# Designing a minibinder against an AhpD family protein

The target is an alkylhydroperoxidase AhpD family core domain protein. Its site is mostly helical, with contributions from loops and both ends of the chain. The binder has 64 residues and meets this site with two helices.

Target sequence: MEIKNPMEVFQNEAPEVAAAFNNLIGALSSTGGLDARTQQLIYIGMKASQGDAGAVIAHTPMAKQAGATREELKDTILLTLTVSGIKGVVTCLQGALSAYDNC

Starting binder: SETPKERYKRMANFGFEEALKHVEETAKRLKKSGKYTPEEVEEIKEKLQGQAHFAYYIPQQMAN

Co-folded model of the target and the binder:
């Protein structure tokens, strides 16, 4: 499948901003206040609240590798009911649990 | 024999492939629903593919 990669467009059109963004990502990964499991679950919750199933699914294997349980993943997505209504559940829950079970 | 860094990259790649599969499954479901034109389905698919690429970019940068 051919897929346009918008991150390549970003890097090509704004290389200095993209470099700064990459440095921000690196800094956040090393702040030390959250372990890897907690970081992944928080990220998954934030993306689920936006209805971004791709991000939730893409990050679920890394959450599992970092020690997140199936129940923790489920509860993370369920919490989004309090901020974005049913969107996170209907767009993300099945795909996330499937990705968890299949890795 | 697999190092932690290698396992992280493998999990990130697995997640990306699953996200792309989910995009294709979503597109098929929208087509079968009869509620969307082919152009609308393609626009939705492109948006979802872009989101998957961004989601993969984050762990890609963290692994460096």
């Amino acid at each position: 499948m051919e897929i346009k990669n918008p991150m390549e467009v970003f890097q090509n059109e704004a290389p200095e901003v993209a470099a700064a963004f990459n440095n921000l990502i690196g800094a956040l990964s090393s702040t030390g206040g959250l372990d890897a499991r907690t970081q992944q679950l928080i990220y998954i919750g934030m993306k689920a609240s936006q209805g971004d199933a791709g991000a939730v699914i893409a990050h679920t294997p890394m959450a599992k590798q970092a020690g997140a349980t199936r129940e923790e993943l489920k509860d993370t997505i369920l919490l989004t009911l309090t901020v974005s209504g049913i969107k996170g559940v209907v767009t993300c829950l099945q795909g996330a649990l499937s990705a968890y079970d299949n890795c | 024999s697999e190092t932690p860094k290698e396992r992280y990259k493998r999990m990130a790649n697995f997640g990306f492939e699953e996200a792309l599969k989910h995009v294709e499954e979503t597109a098929k479901r929208l087509k079968k629903s009869g509620k969307y034109t082919p152009e609308e389905v393609e626009e939705i698919k492109e948006k979802l593919q872009g989101q998957a690429h961004f989601a993969y970019y984050i762990p890609q940068q963290m692994a460096n």

All structures and binding outcomes here come from computation, and none has been measured. Each mutant is built on the incumbent, the best design so far, and compared with it. Mutations are always in the binder and come in threes, so their individual effects can only be inferred.

## Mutant 1

Phe14Trp, Phe16Met and Ile58Thr weaken the modelled interaction. Binder Phe14 lies against target Pro61, Asn102 and Cys103, and binder Ile58 against target Phe21 and Ile25. The mutant has no reliable placement, so its contacts are unknown. The starting design stays.

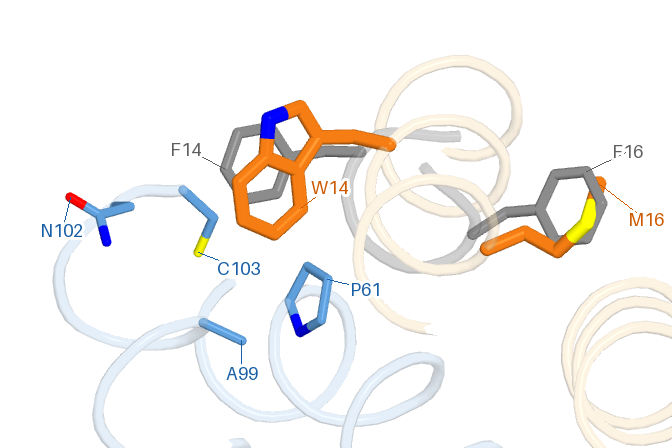
Phe14Trp and Phe16Met near target Pro61, Asn102 and Cys103, with old side chains gray, new ones orange and target residues blue. In every panel, a dashed line is a polar contact in that particular model; a bond that most other predictions lack is treated as absent in the text.

## Mutant 2

Ala12Gly, Glu18Tyr and Ala19Gln are predicted to impair binding severely. The model cannot position this mutant with confidence. Binder Ala19 sits against target Gly54, where glutamine may not fit, and glycine may loosen the first helix.

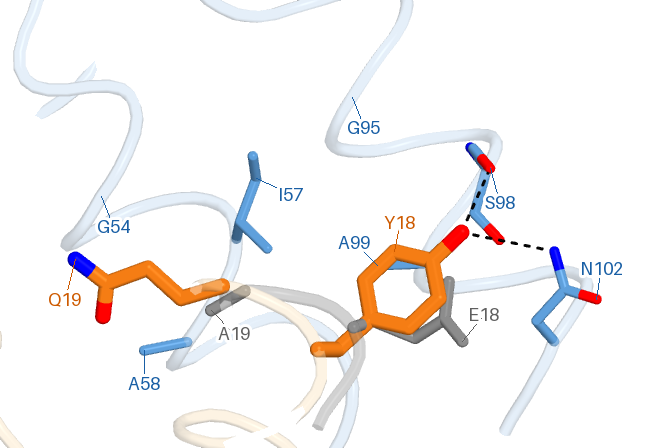
Glu18Tyr and Ala19Gln near target Gly54, Ile57 and Ala99.

## Mutant 3

Arg7Lys, His53Tyr and Pro59Leu make the modelled interaction much stronger. Binder Lys7 adds a hydrogen bond to target Gln65, while binder Tyr53 keeps target Asn5 and Pro6 but leaves Ile3. Binder Leu59 adds target Ala58 to proline's partners, His59 and Met62. Leucine plausibly suits both this largely nonpolar patch and the second helix, since it can donate the backbone hydrogen bond that proline cannot. This mutant becomes the incumbent.

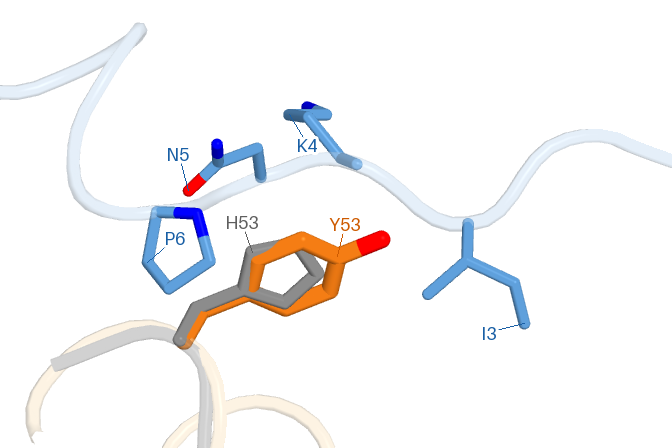
His53Tyr beside target Ile3, Asn5 and Pro6.

## Mutant 4

With Ala12Val, Phe54Asn and Leu59Tyr, the binder is far less likely to bind, by the model. No dependable pose emerges. Asparagine removes the ring that rests on target Met7 and Phe21, and tyrosine may be too large for leucine's place.

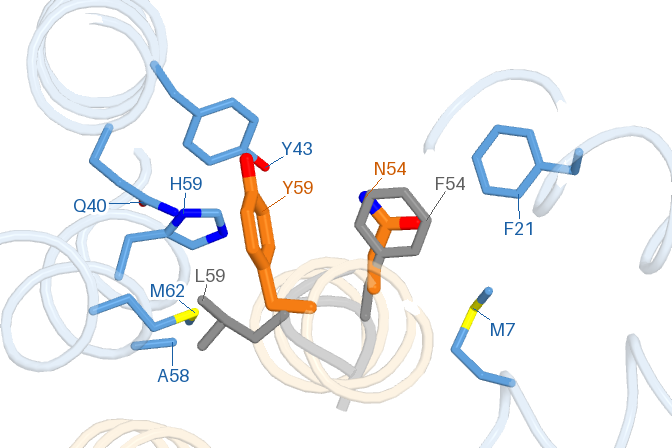
Leu59Tyr and Phe54Asn with target Met7, Phe21, His59 and Met62.

## Mutant 5

The mutant with Lys7Asn, His22Val and Gln51Asn scores below the incumbent. The new residues keep their respective target partners, Gln65, Ile57 and Asp52, although binder Asn7 retains only the hydrogen bond, without the packing. Gains and losses elsewhere leave the drop largely unexplained.

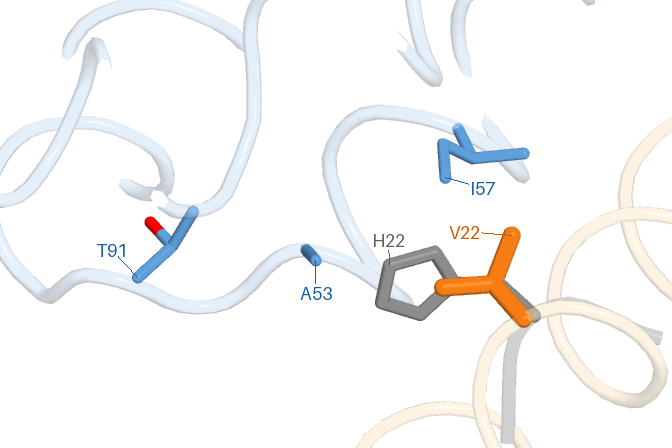
His22Val near target Ala53, Ile57 and Thr91.

## Mutant 6

Arg29Glu, Glu46Lys and Ala55Asp leave predicted binding about the same. Binder position 29 stays off the interface, and binder Lys46 reaches target Ile3. Binder Asp55 hydrogen-bonds to the backbone of target Ala55 but brings a negative charge near target Asp52, effects that may cancel. The incumbent stays.

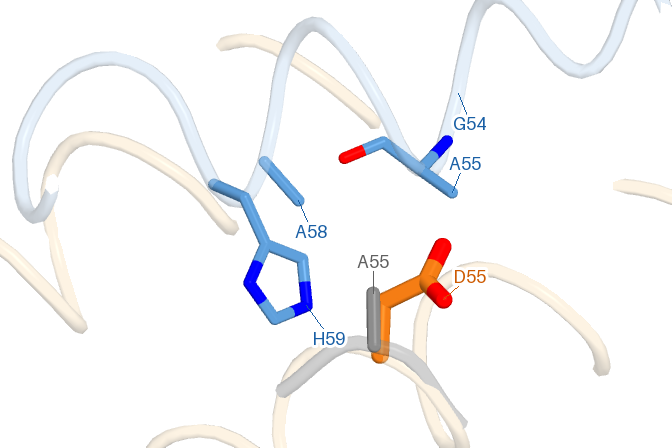
Ala55Asp beside target Gly54, Ala55 and Ala58.

## Mutant 7

Glu18Gln, Ala19Val and Gln61Trp sharply weaken the modelled interaction. The pose becomes uncertain. Binder Ala19 fits against target Gly54 and Ile57, and binder Gln61 against target Asn22 and Ile25, so added bulk at either spot could be responsible.

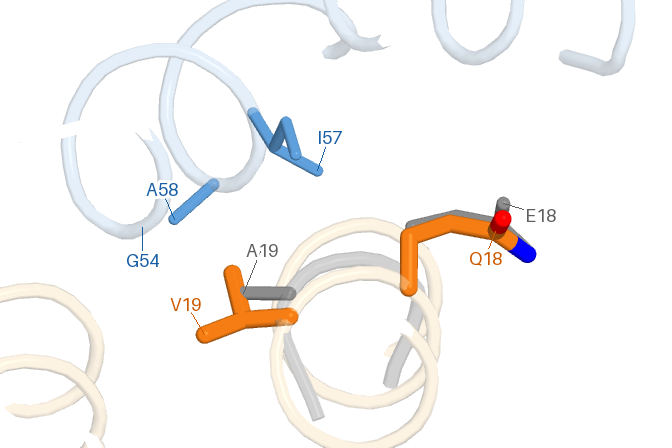
Ala19Val and Glu18Gln near target Gly54, Ile57 and Ala58.

## Mutant 8

Tyr8Asn, Val23Ala and Gly50Ser are predicted to improve binding. Binder Asn8 only grazes target Met62, which tyrosine packs against, and the other two positions make little or no contact. The gain may be indirect: binder Glu18 now meets target Ala99, and binder Gln51 hydrogen-bonds to the backbone of target Gly54. All three mutations carry forward.

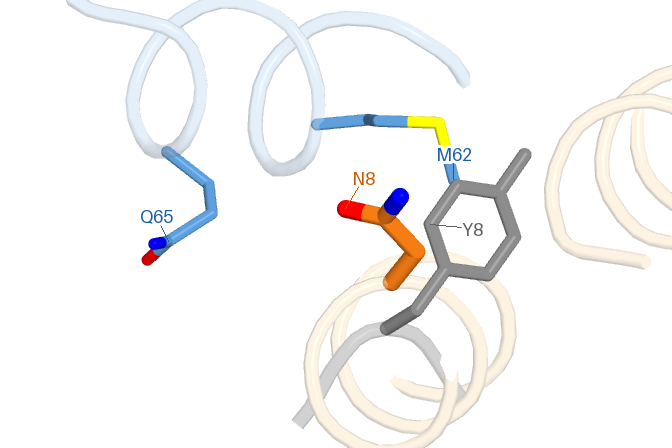
Tyr8Asn beside target Met62 and Gln65.

## Mutant 9

Gly15Met, Tyr57Asn and Gln61Tyr give a mutant that scores far below the incumbent. It lacks a trustworthy pose. Binder Tyr57 spans target Met7, Gln11, Phe21, Asn22 and Ile25, a surface asparagine is probably too short to cover. Methionine may also crowd the first helix against the target.

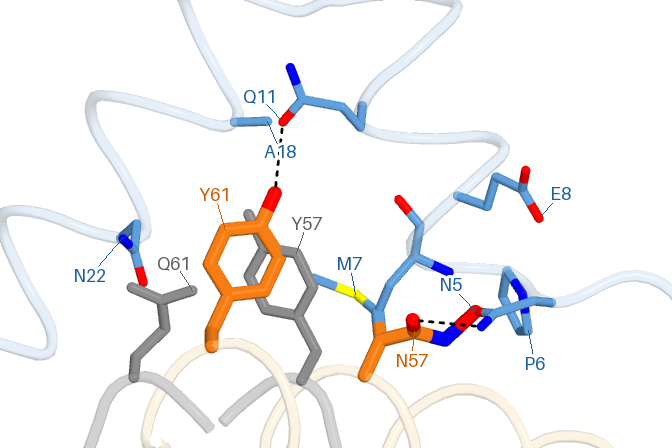
Tyr57Asn and Gln61Tyr near target Met7, Gln11 and Asn22.

## Mutant 10

Glu18Asp, Met62Ala and Ala63Lys greatly impair predicted binding. The shorter binder Asp18 loses glutamate's hydrogen bond to target Asn102 and only brushes Ala99. Binder Ala62 gives up target His59. New contacts from binder Lys63 to target Gly26 and Ser29 apparently do not compensate.

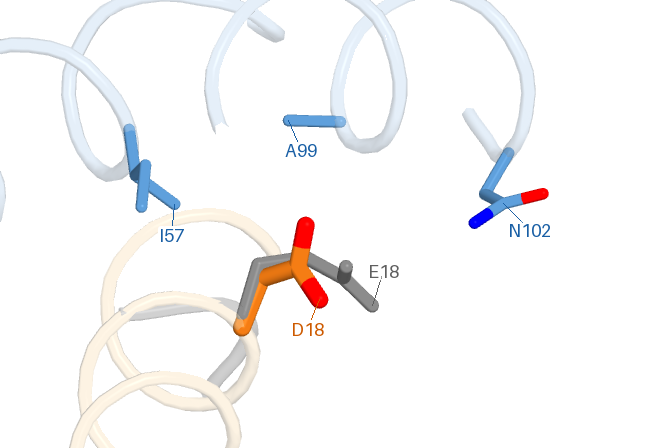
Glu18Asp near target Ile57, Ala99 and Asn102.

## Mutant 11

Glu17Lys, Ile58Arg and Met62Trp make the binder more likely to bind, by the model. Binder Lys17 has no lasting target contact. Binder Arg58 trades target Phe21 for Tyr43, keeps Ile25 and hydrogen-bonds to His59. Binder Trp62 spreads over target Ser29, Ala36, Gln40 and Met62, with hydrogen bonds to Gln39 and, through backbone, Ser29. Both side chains combine a large packing surface with hydrogen-bond donors, which seems to suit this partly polar region. This is the new incumbent.

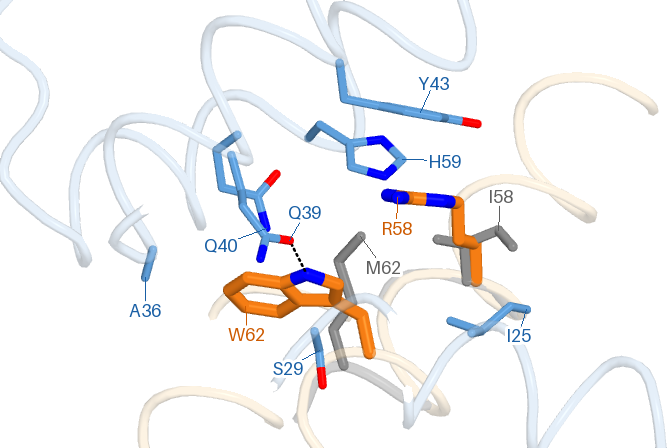
Met62Trp and Ile58Arg among target Ser29, Gln39, Gln40, Tyr43 and His59.

## Mutant 12

The set Asn8Tyr, Gln51Glu and Trp62Met weakens the modelled interaction. Binder Tyr8 touches target Met62, as Asn8 does in the incumbent. Binder Glu51 gains a hydrogen bond to the backbone of target Ala53 but may be repelled by target Asp52. Of tryptophan's partners, the restored methionine keeps only target Ser29.

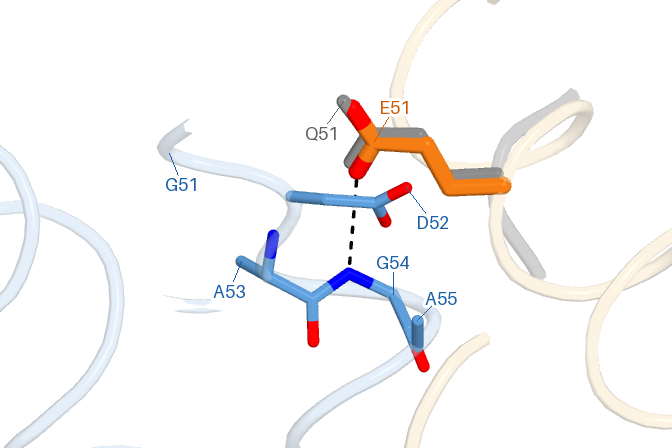
Gln51Glu beside target Asp52, Ala53 and Gly54.

## Mutant 13

With Glu46Leu, Ala55Gly and Tyr57Glu, the design scores below the incumbent. Binder Leu46 keeps target Ile3, but binder Gly55 loses its packing on target Ala55. Binder Glu57 holds only target Met7, giving up Gln11, Phe21 and Asn22. Losing the ring and its hydrogen bond is a plausible cost.

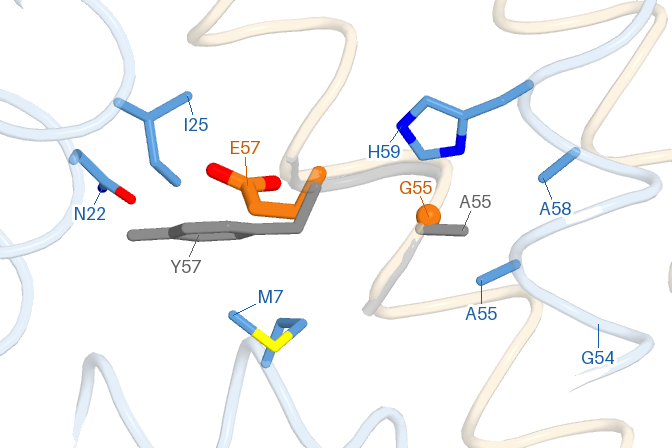
Tyr57Glu and Ala55Gly with target Met7, Asn22, Ala55 and His59.

## Mutant 14

Phe54Lys, Ala55Leu and Trp62Glu are predicted to impair binding heavily. Binder Lys54 loses target Phe21, and binder Glu62 exchanges all of tryptophan's contacts for a hydrogen bond to target His59. Binder Leu55 adds target Gly54 and Ala58, apparently too little to offset swapping two rings for charges.

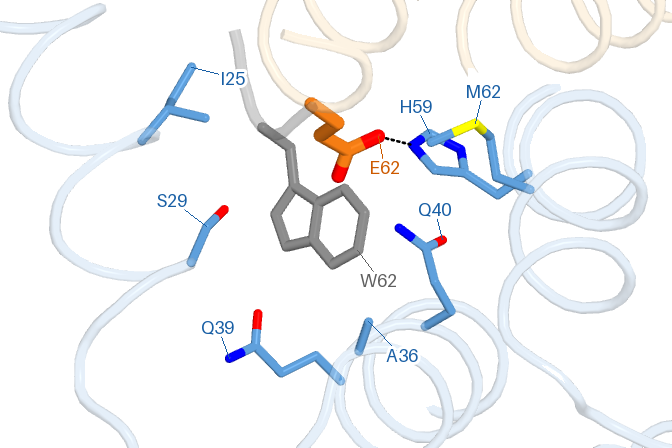
Trp62Glu near target Ser29, Gln39, Gln40 and His59.

## Mutant 15

Gln51Met, Phe54Val and Ala55Met make binding less likely, by the model. Binder Met51 cannot keep glutamine's hydrogen bond to target Gly54, and binder Val54 falls short of target Phe21. Binder Met55 gains target Ala58 and His59, while binder Ala19 loses target Gly54 and Ile57, suggesting a shifted first helix.

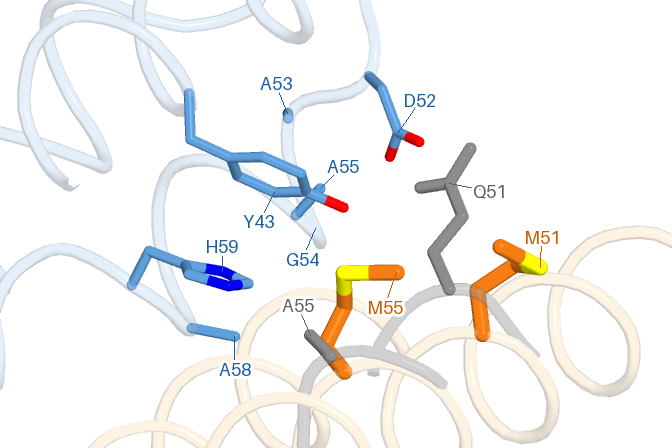
Ala55Met and Gln51Met near target Asp52, Gly54, Ala58 and His59.

## Mutant 16

Phe14Ile, Glu18His and Ala19Tyr weaken predicted binding. Binder Ile14 keeps target Pro61 but loses Asn102 and Cys103, while binder His18 adds target Ile57. Binder Tyr19 hydrogen-bonds to target Asp52 and may displace binder Gln51, which loses its contacts with that loop and Gly54.

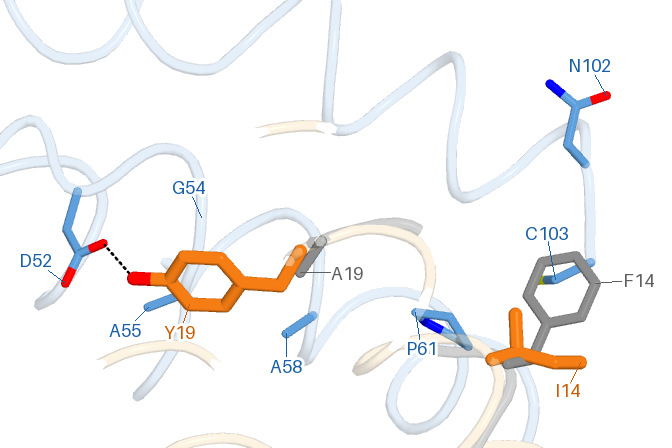
Ala19Tyr and Phe14Ile with target Asp52, Gly54, Pro61 and Cys103.

## Mutant 17

After Gln51Thr, Tyr53Thr and Leu59Asn, the modelled interaction is much weaker. Binder Thr51 hydrogen-bonds to target Asp52 but leaves Gly54, and binder Thr53 loses target Glu2 and Ile3. Binder Asn59 hydrogen-bonds to target Ala58 and His59 but loses Met62. The new polar bonds seem a poor substitute for the lost packing.

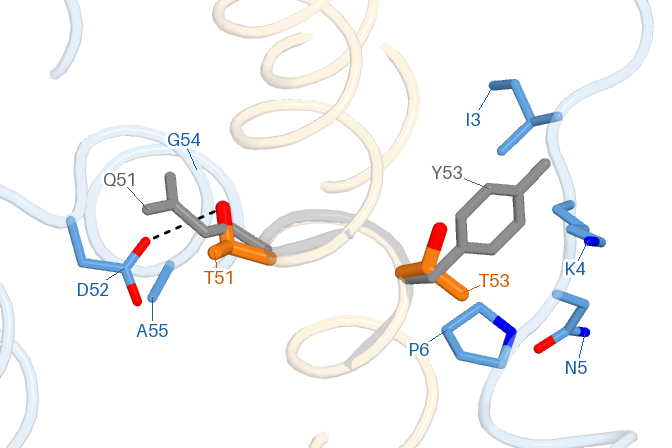
Tyr53Thr and Gln51Thr near target Ile3, Pro6, Asp52 and Gly54.

## Mutant 18

Leu20Arg, Ala55Phe and Arg58Ala put the design far below the incumbent. The model finds no convincing placement. Alanine removes the side chain that reaches target Ile25, Tyr43 and His59, and phenylalanine may be too bulky opposite target Ala55.

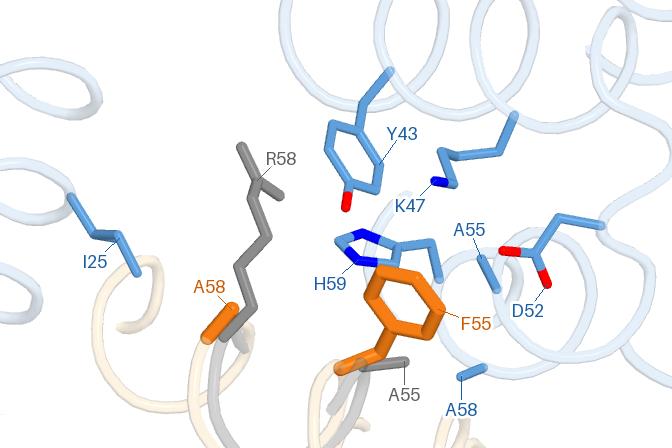
Ala55Phe and Arg58Ala near target Ile25, Tyr43, Ala55 and His59.

## The best design

Mutant 11, which also carries the mutations of mutants 3 and 8, is the best overall. It scores far above the starting design and has a confidently predicted interface.

Final binder: SETPKEKNKRMANFGFKEALKHAEETAKRLKKSGKYTPEEVEEIKEKLQSQAYFAYYRLQQWAN

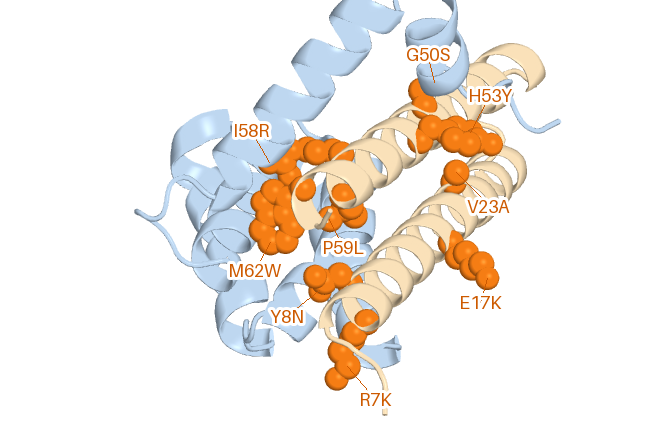
The final complex, with the target pale blue, the binder pale orange and side chains that differ from the start as orange spheres.

## What this target wants

The predictions favor large side chains along the binder's second helix. Tyr53 covers the target's N-terminus, while Phe54 and Tyr57 lay rings on target Met7 and Phe21. Binder Leu59 supplies nonpolar packing on target Ala58, His59 and Met62. Binder Arg58 and Trp62 combine packing with hydrogen bonds to target His59 and Gln39, respectively. Neutral glutamine is favored at binder 51, beside target Asp52, and at binder 61, beside target Asn22.

On the first helix, the model prefers Phe14 against the target's C-terminus, Glu18 reaching target Ala99 and a small Ala19 against target Gly54.

The predictions argue against removing the interface rings, enlarging binder positions 19 or 61, or trading broad packing for isolated hydrogen bonds. Binder position 55 tolerates aspartate in one mutant, but no replacement for its alanine comes with a predicted gain. Each of these preferences rests on mutations tested in combination.